# Fitting an antibody to a bacterial cytidine deaminase

How does an antibody grip a surface that mixes acidic side chains, aromatic rings and loop backbone? This site on a bacterial cytidine deaminase poses that problem: charges need partners, rings favor nonpolar cover, and backbone hydrogen bonds demand a close approach.

Target sequence: MKALNIQIAIKIYEYEELSAADRELIDAACQATHRSYAPYSHFSVGAAARLSDNTIVTGTNQENAAYPSGLCAERTTLFYANSQYPGQAVETLAIAARNECGEFLEEPIPPCGACRQVMLETEKRFKRPMRVLLFGKTGIYELGSVGALLPLSFDASSML

Starting antibody variable domains: VH: QVQLVQSGPEVKKPGTSMKISCKASGFTSTFYAIQWVRQARGQRLEWIGWIDYQWGLTNYAQKFQERVTITRDMSTSTAYMELSSLRSEDTAVYYCAARIKRRELKEYWGQGTLVTVSS VL: DIQMTQSPSSLSASVGDRVTITCRASQSVLSLLNWYQQKPGRAPKLLIYAASNLLSGVPSRFSGSGSGTDFTLTISSLQPEDFATYYCQQRLNGYGTFGQGTKLEIK

Here is the predicted structure of the unmutated complex.
């Protein structure tokens, strides 16, 4: 029997420790939660992407009674960014959520598996790491790349 | 040490506006919300709305949606509630309140502001 | 807006009695219901949040239960300081609608 150990580095910041650029992005994600459509889960999720030309794109979860027709905030944001700005890498993606009471979460909720796969595809498309910021009132989690969210991941290289 | 201090009582004429301040002191975080509640003499509590202090996000009760504006000033740690087109039925005590979680959840209320609308 | 209806609107009871107050929402508010106590001339005081969670410093004779649309506040053995008006408040989606209140008076 052999063991494979994978280390994942997660930095946790106080809001006041964020750079001005990262704070701007976190603020955009938090503010975007107001535009969520979530009548079924009551969780309002916002995401904000900073592109390589410094453009910020936001998106929100858009739920559907037929659940497979809904779209999470991360995919809403990334699909729009890639469609509208196809030549721009996504350098940083920030994610924030408000619970059923409309309150921001104490600790971050990580993206779902489908969103992690779309995030990975976006990262690999431009061959640059995408930083991920996950907002929580007690701390903001930073991951240096999407690979930290999806160890042993499936991508185009897996098809070779 | 944590407290909410509201502006003083006001007497207003119908058709005018009023604006109440709510100054927060002793808060160690900006990640809180301020709710606004009123109560006319002998009447039930009425929820007006709230503001997320850090980002200024607001929700208003439908009854007040067209007449109320809730704002905040980060530099002075103060929230404001403005009610326009005042009527005599707007005569009430107005409260601000915030919940803070440290070791335990606590809720703090301002002292109340009497607004009298005389016709 | 979600409507909140309390029962009864007033209640007379004696020290030592067990008292039950109910609150009904016009649609599910999950477990996102607060109970407040208010004495004349004073600001309301939060007793219970999220249906059943007692705030620190609130006597253990107070308890809350329920979920969805139907909620109950119970005082197991009334004390003289418990005579007040009680309000429920729903918190779904960042709103805070109050019930009309239940006045608890000494018999």
């Amino acid at each position: 029997m052999k063991a494979l150990n994978i280390q994942i580095a997660i930095k946790i910041y106080e809001y006041e420790e964020l750079s001005a650029a990262d704070r701007e992005l976190i603020d955009a994600a938090c503010q975007a939660t107001h535009r969520s459509y979530a009548p079924y889960s009551h969780f309002s999720v916002g995401a904000a992407a900073r592109l390589s030309d410094n453009t910020i794109v936001t998106g929100t979860n858009q739920e559907n009674a037929a659940y497979p027709s809904g779209l999470c905030a991360e995919r809403t944001t990334l699909f729009y960014a890639n469609s509208q700005y196809p030549g721009q890498a996504v350098e940083t993606l920030a994610i924030a959520a408000r619970n059923e009471c409309g309150e921001f979460l104490e600790e971050p909720i990580p993206p779902c598996g489908a969103c992690r796969q779309v995030m990975l595809e976006t990262e690999k498309r431009f061959k640059r790491p995408m930083r991920v910021l996950l907002f929580g009132k007690t701390g903001i989690y930073e991951l240096g790349s999407v690979g930290a969210l999806l160890p042993l991941s499936f991508d185009a290289s897996s098809m070779l | 040490q944590v407290q909410l201090v509201q502006s003083g009582p006001e007497v207003k004429k119908p058709g005018t506006s009023m604006k109440i301040s709510c100054k927060a002191s002793g808060f160690t975080s900006t990640f809180y919300a301020i709710q606004w509640v009123r109560q006319a003499r002998g009447q039930r509590l009425e929820w007006i709305g709230w503001i997320d202090y850090q980002w200024g996000l607001t929700n208003y009760a439908q009854k007040f949606q067209e007449r109320v504006t809730i704002t905040r000033d980060m530099s002075t740690s103060t929230a404001y509630m403005e009610l326009s087109s005042l009527r005599s039925e707007d005569t009430a005590v107005y409260y601000c309140a915030a919940r803070i979680k440290r070791r335990e959840l606590k809720e703090y209320w301002g002292q109340g502001t009497l607004v009298t609308v005389s016709s | 807006d979600i409507q909140m209806t309390q029962s009864p609107s007033s209640l007379s009871a004696s020290v030592g009695d067990r008292v039950t107050i109910t609150c009904r929402a016009s649609q599910s508010v999950l477990s996102l219901l607060n109970w407040y106590q208010q004495k004349p001339g004073r600001a309301p005081k939060l007793l219970i949040y999220a249906a059943s969670n007692l705030l620190s410093g609130v006597p253990s004779r107070f308890s809350g239960s329920g979920s969805g649309t139907d909620f109950t506040l119970t005082i197991s053995s009334l004390q003289p300081e418990d005579f007040a008006t009680y309000y429920c408040q729903q918190r779904l989606n960042g709103y805070g609608t109050f019930g009309q209140g239940t006045k608890l008076e000494i018999k």

HC and LC denote the antibody's heavy and light chains, each numbered sequentially; residues without a chain label belong to the target. Every structure and outcome here is computed, and none is measured. Each variant is built from and compared with the current lead, initially the starting antibody.

## 1. LC positions 32 and 94

True or false: with LC p.Leu32Phe and LC p.Gly94Gln, predicted binding weakens.

Result: True, and by a large margin. In the current lead, LC Leu32 (CDR-L1) rests against Glu100 and Cys101, while LC Gly94 (CDR-L3) hydrogen-bonds to Cys101, backbone to backbone. The variant yields no reliable pose. Larger side chains may crowd this loop, but neither swap can be singled out.

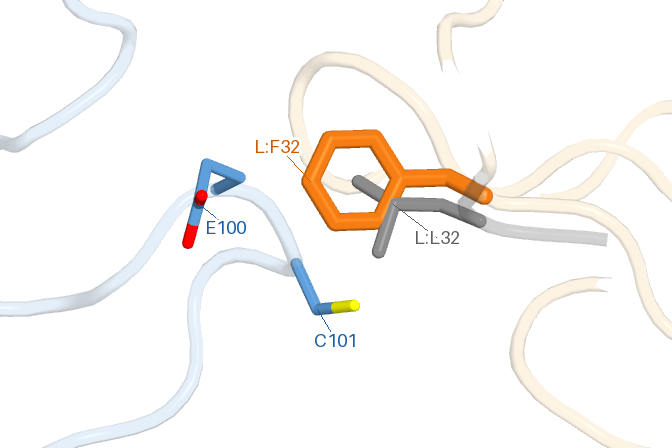
LC p.Leu32Phe is overlaid on the earlier design's pose near Glu100 and Cys101, with the old side chain gray, the new one orange and target residues blue. Here and below, any dashes link polar atoms that lie close in one sampled model; a bond that most other predictions lack is treated as absent in the text.

## 2. HC position 29

Does HC p.Ser29Tyr hurt or help predicted binding?

Result: It helps, and the variant becomes the current lead. Serine at this CDR-H1 position has no lasting contact, whereas tyrosine grazes Lys137. Its longer reach may matter, though so faint a contact is only a partial explanation.

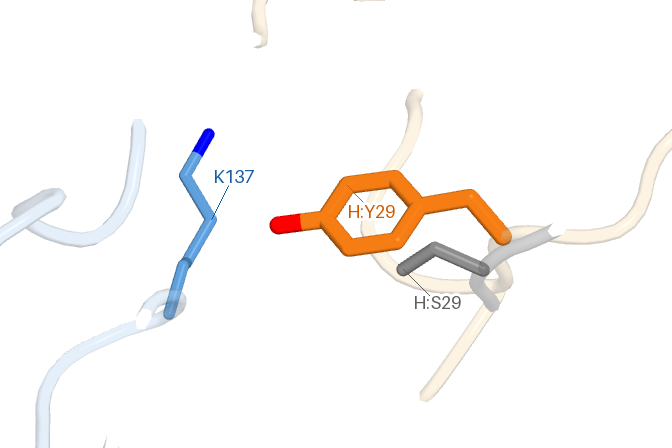
HC p.Ser29Tyr is shown with Lys137.

## 3. LC positions 91 and 94

Explain briefly how LC p.Arg91Thr with LC p.Gly94Ser changes binding.

Result: The pair erodes predicted binding and is dropped. In CDR-L3, LC Arg91 brushes Glu100, Cys101 and Glu103; threonine no longer reaches Glu103. LC Ser94 keeps glycine's backbone bond and adds a hydrogen bond to the Cys101 backbone. An extra bond evidently does not guarantee a gain.

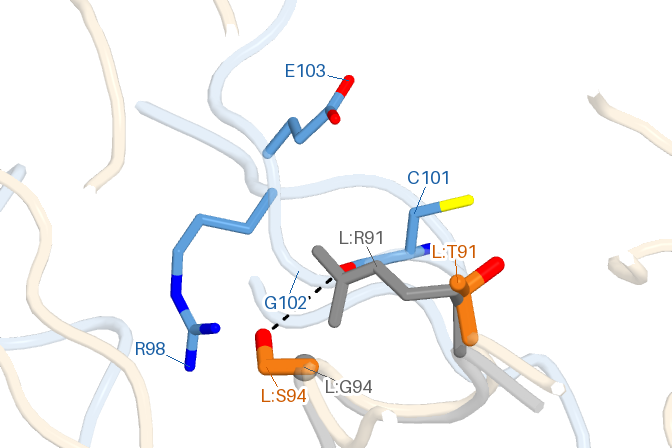
LC p.Gly94Ser and LC p.Arg91Thr are shown with Arg98, Cys101, Gly102 and Glu103.

## 4. HC position 99 and LC position 91

Are HC p.Arg99Leu and LC p.Arg91Tyr a good or bad idea for binding?

Result: A bad idea; predicted binding drops sharply. HC Arg99 (CDR-H3) forms a salt bridge with Glu103 in the current lead, and LC Arg91 lies nearby. The variant has no dependable placement. Removing both positive charges may leave Glu103 uncompensated, although poor fit of the replacements could also contribute.

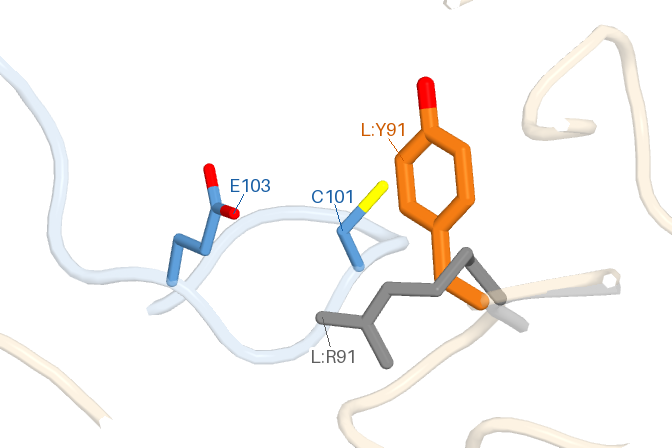
LC p.Arg91Tyr is overlaid on the earlier design's pose near Cys101 and Glu103.

## 5. LC position 91

How does LC p.Arg91Thr alone change affinity?

Result: Predicted affinity is about unchanged, so the current lead stays. Threonine skims Glu100 and Cys101 but misses Glu103, and the HC Arg99 salt bridge also disappears, at no evident cost. This points to LC Ser94 as the liability in variant 3, perhaps because glycine allows a backbone shape that serine strains.

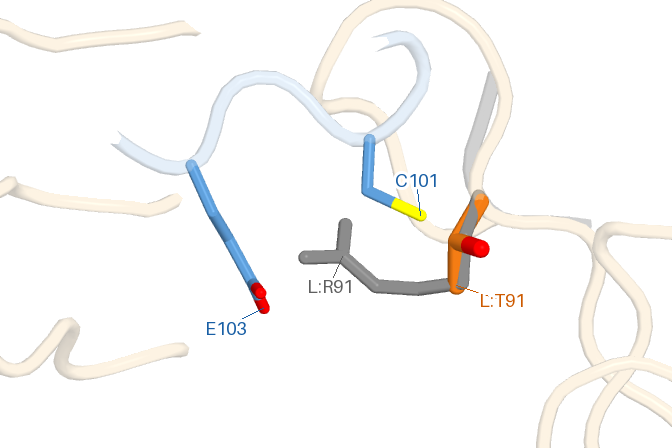
LC p.Arg91Thr is shown with Cys101 and Glu103.

## 6. HC position 30 and LC position 93

True or false: with HC p.Thr30Arg and LC p.Asn93Gly, predicted binding weakens.

Result: False; it improves, and both swaps enter the current lead. HC Thr30 (CDR-H1) has no stable contact, but arginine lies against Tyr15 and Glu16 and forms a salt bridge with the latter. LC Gly93 (CDR-L3) gives up asparagine's hydrogen bond to His42 while keeping the backbone bond to Glu100. The new charge pair is a plausible cause, but glycine's flexibility may contribute.

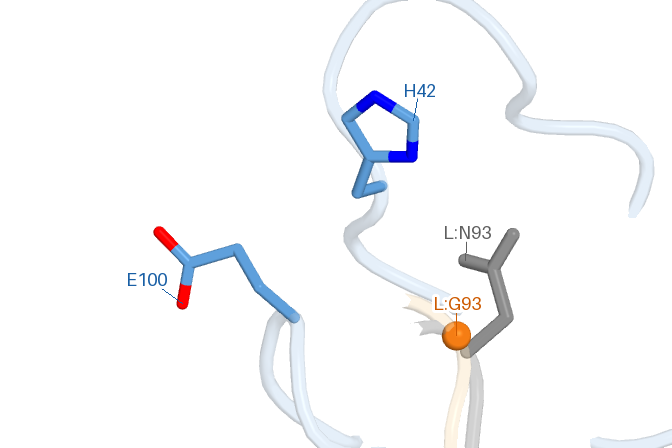
LC p.Asn93Gly is shown with His42 and Glu100.

## 7. HC position 102 and LC position 32

Do HC p.Arg102Lys and LC p.Leu32Val hurt or help predicted binding?

Result: Neither, and they are not kept. Lysine, like arginine, only grazes Glu106 from CDR-H3, and valine preserves leucine's packing against Glu100 and Cys101. Both retain the original chemistry, which may explain the tolerance. A salt bridge from LC Arg91 to Glu103, present in the current lead, is lost.

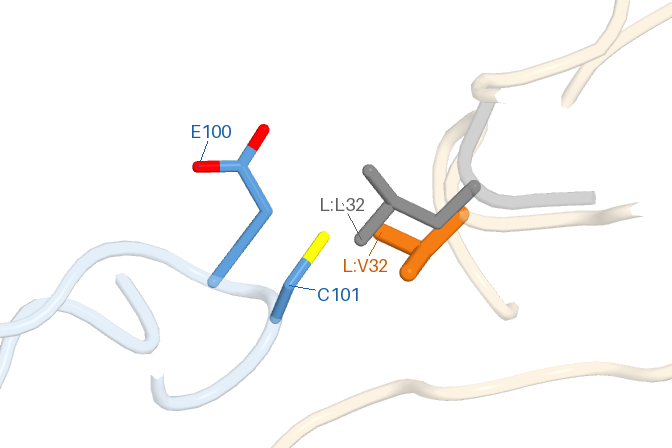
LC p.Leu32Val is shown with Glu100 and Cys101.

## 8. HC position 57 and LC position 92

Explain briefly how HC p.Leu57Gln with LC p.Leu92Gln changes binding.

Result: Predicted binding erodes severely. In the current lead, HC Leu57 (CDR-H2) sits against His34 and Phe104, and LC Leu92 (CDR-L3) against His42. With the glutamines, no trustworthy pose emerges. Polar amides probably cover these rings less well than leucine does, though the two swaps cannot be separated.

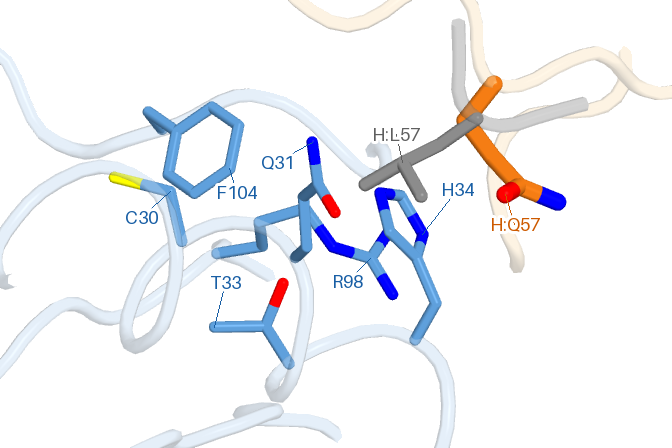
HC p.Leu57Gln is shown with nearby residues including His34, Arg98 and Phe104.

## 9. HC positions 31 and 55

Are HC p.Phe31Asp and HC p.Trp55Phe a good or bad idea for binding?

Result: A bad idea; predicted binding falls. HC Phe31 (CDR-H1) touches Tyr15, Phe135 and Lys137, whereas aspartate retains only Lys137. HC Phe55 (CDR-H2) keeps much of tryptophan's packing, reaches Tyr15 and makes a backbone hydrogen bond to Gln31, but lacks the ring NH to bond with Asp27.

HC Arg30 also stops packing against Tyr15 and Glu16, and HC Gln54 loses its hydrogen bond to Tyr15, while HC Arg102 gains Thr138. Together, the swaps seem to loosen the aromatic patch.

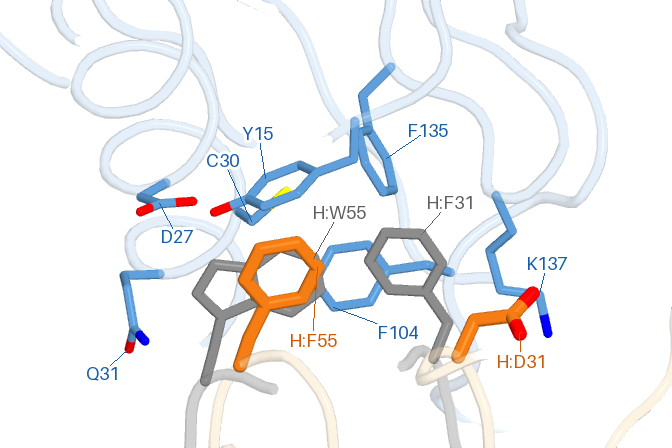
HC p.Trp55Phe and HC p.Phe31Asp are shown with residues including Tyr15, Asp27, Phe104, Phe135 and Lys137.

## 10. HC position 52

How does HC p.Asp52Tyr change affinity?

Result: Predicted affinity holds about level, and the swap is set aside. Aspartate at this CDR-H2 position just brushes Phe104, while tyrosine packs against it. Closer contact with that ring is apparently not enough.

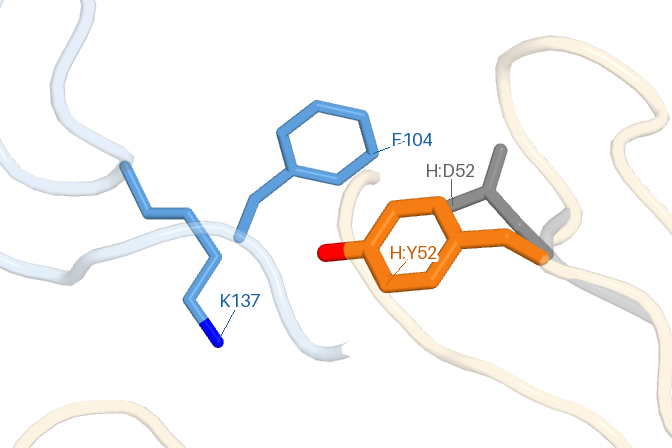
HC p.Asp52Tyr is shown with Phe104 and Lys137.

## 11. LC positions 32 and 93

True or false: with LC p.Leu32Val and LC p.Gly93Tyr, predicted binding weakens.

Result: True. Valine again preserves leucine's contacts. Tyrosine keeps the backbone bond to Glu100 and adds packing and a hydrogen bond with His42, which LC Leu30 now also touches. However, LC Leu92 loses His42 and LC Arg91 loses its Glu103 salt bridge. Since variant 7 tolerates both valine and the loss of that bridge, tyrosine's bulk is the likelier cause.

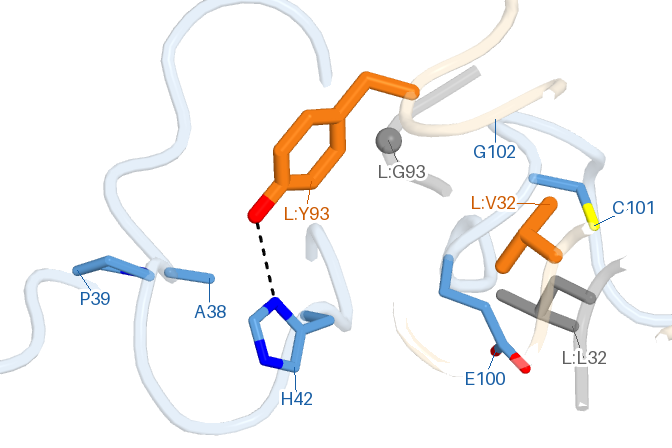
LC p.Gly93Tyr and LC p.Leu32Val are shown with residues including His42, Glu100 and Cys101.

## 12. HC positions 33 and 52

Do HC p.Ala33Ser and HC p.Asp52Glu hurt or help predicted binding?

Result: They help, and both join the current lead. HC Ser33 (CDR-H1) lightly touches Glu103, where alanine has no consistent contact, and the longer HC Glu52 packs against Phe104. Elsewhere, HC Trp50 settles against Gly102, HC Leu57 against Arg98 and HC Arg99 against Glu103. Because HC Tyr52 also reaches Phe104 without benefit, this broader tightening may be the explanation; neither swap earns sole credit.

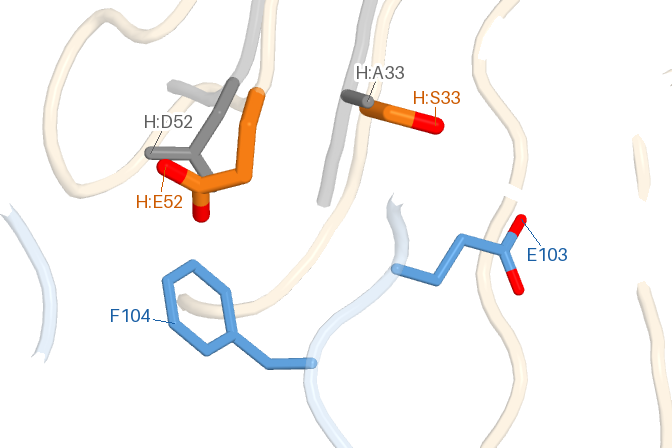
HC p.Asp52Glu and HC p.Ala33Ser are shown with Glu103 and Phe104.

## 13. HC position 102 and LC position 55

Explain briefly how HC p.Arg102Lys with LC p.Leu55Gln changes binding.

Result: Predicted binding stays much as it is, and neither swap is kept. Lysine skims Thr138 as well as arginine's neighbor Glu106. LC position 55 (CDR-L2) makes no sustained contact with either side chain. Both positions appear peripheral.

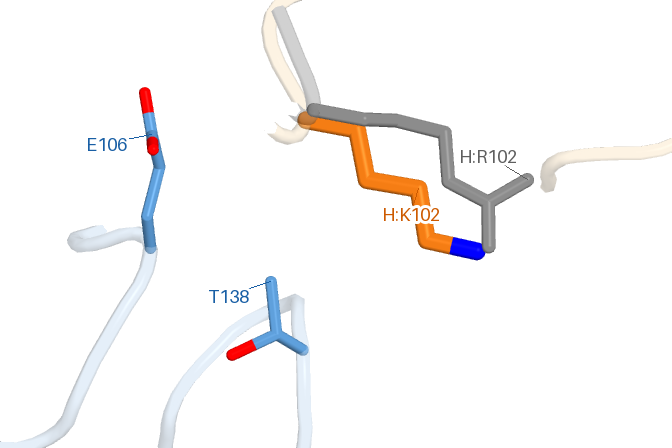
HC p.Arg102Lys is shown with Glu106 and Thr138.

## 14. HC position 102 and LC position 91

Are HC p.Arg102Lys and LC p.Arg91Thr a good or bad idea for binding?

Result: Neither; predicted binding holds steady, as does the current lead. Lysine keeps the faint Glu106 contact. Threonine trades the Glu103 salt bridge for light contact with Glu100 and Cys101, and HC Arg99 stops packing against Glu103. As in variant 5, LC Arg91 seems dispensable with HC Arg99 present.

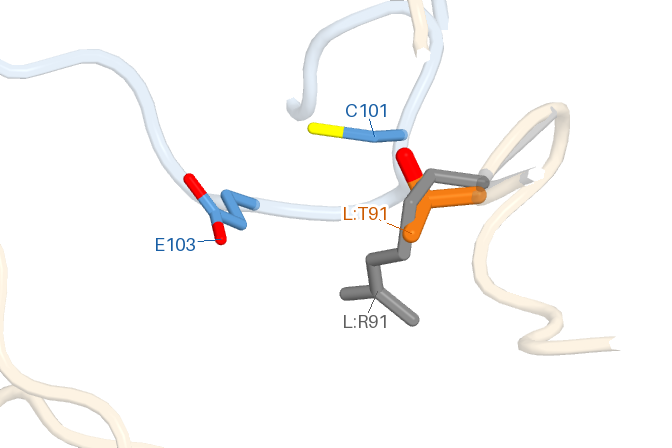
LC p.Arg91Thr is shown with Cys101 and Glu103.

## What this target wants

Variant 12 is the best overall, carrying HC p.Ser29Tyr, HC p.Thr30Arg, HC p.Ala33Ser, HC p.Asp52Glu and LC p.Asn93Gly. Its predicted binding is far better than the starting antibody's, with moderate confidence in the modelled interface.

Final sequences: VH: QVQLVQSGPEVKKPGTSMKISCKASGFTYRFYSIQWVRQARGQRLEWIGWIEYQWGLTNYAQKFQERVTITRDMSTSTAYMELSSLRSEDTAVYYCAARIKRRELKEYWGQGTLVTVSS VL: DIQMTQSPSSLSASVGDRVTITCRASQSVLSLLNWYQQKPGRAPKLLIYAASNLLSGVPSRFSGSGSGTDFTLTISSLQPEDFATYYCQQRLGGYGTFGQGTKLEIK

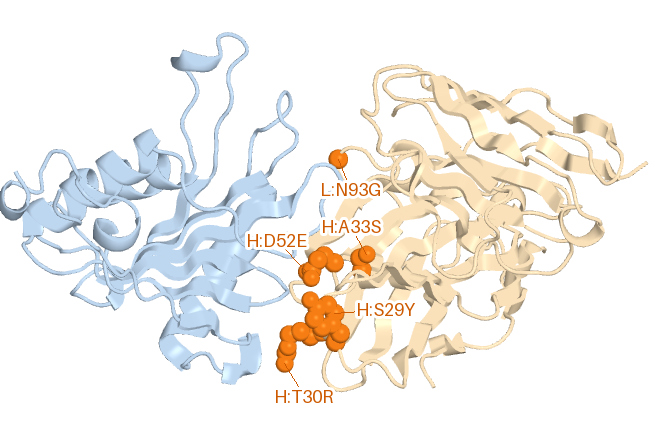
The whole final complex is shown with the target pale blue, the antibody pale orange and side chains that differ from the start as orange spheres.

The predictions favor aromatic and nonpolar cover for the target's rings: HC Phe31 on Tyr15 and Phe135, HC Trp55 on Phe104 and Phe135 with a hydrogen bond to Asp27, HC Leu57 on His34 and Phe104, and LC Leu92 on His42. HC Tyr29 extends the interface, hydrogen-bonding to the Lys137 backbone in the final model, and HC Ser33 with HC Glu52 suits the region around Glu103 and Phe104.

They also favor positive partners for the glutamates: HC Arg30 for Glu16, HC Arg99 for Glu103 and HC Lys101 for Glu106. Beside Glu100 and Cys101, they prefer glycines at LC 93 and 94 for backbone pairing, with leucine or valine at LC 32.

Although the evidence comes from paired swaps, the predictions argue against adding bulk along that loop, making the ring-covering residues polar, or removing both arginines near Glu103.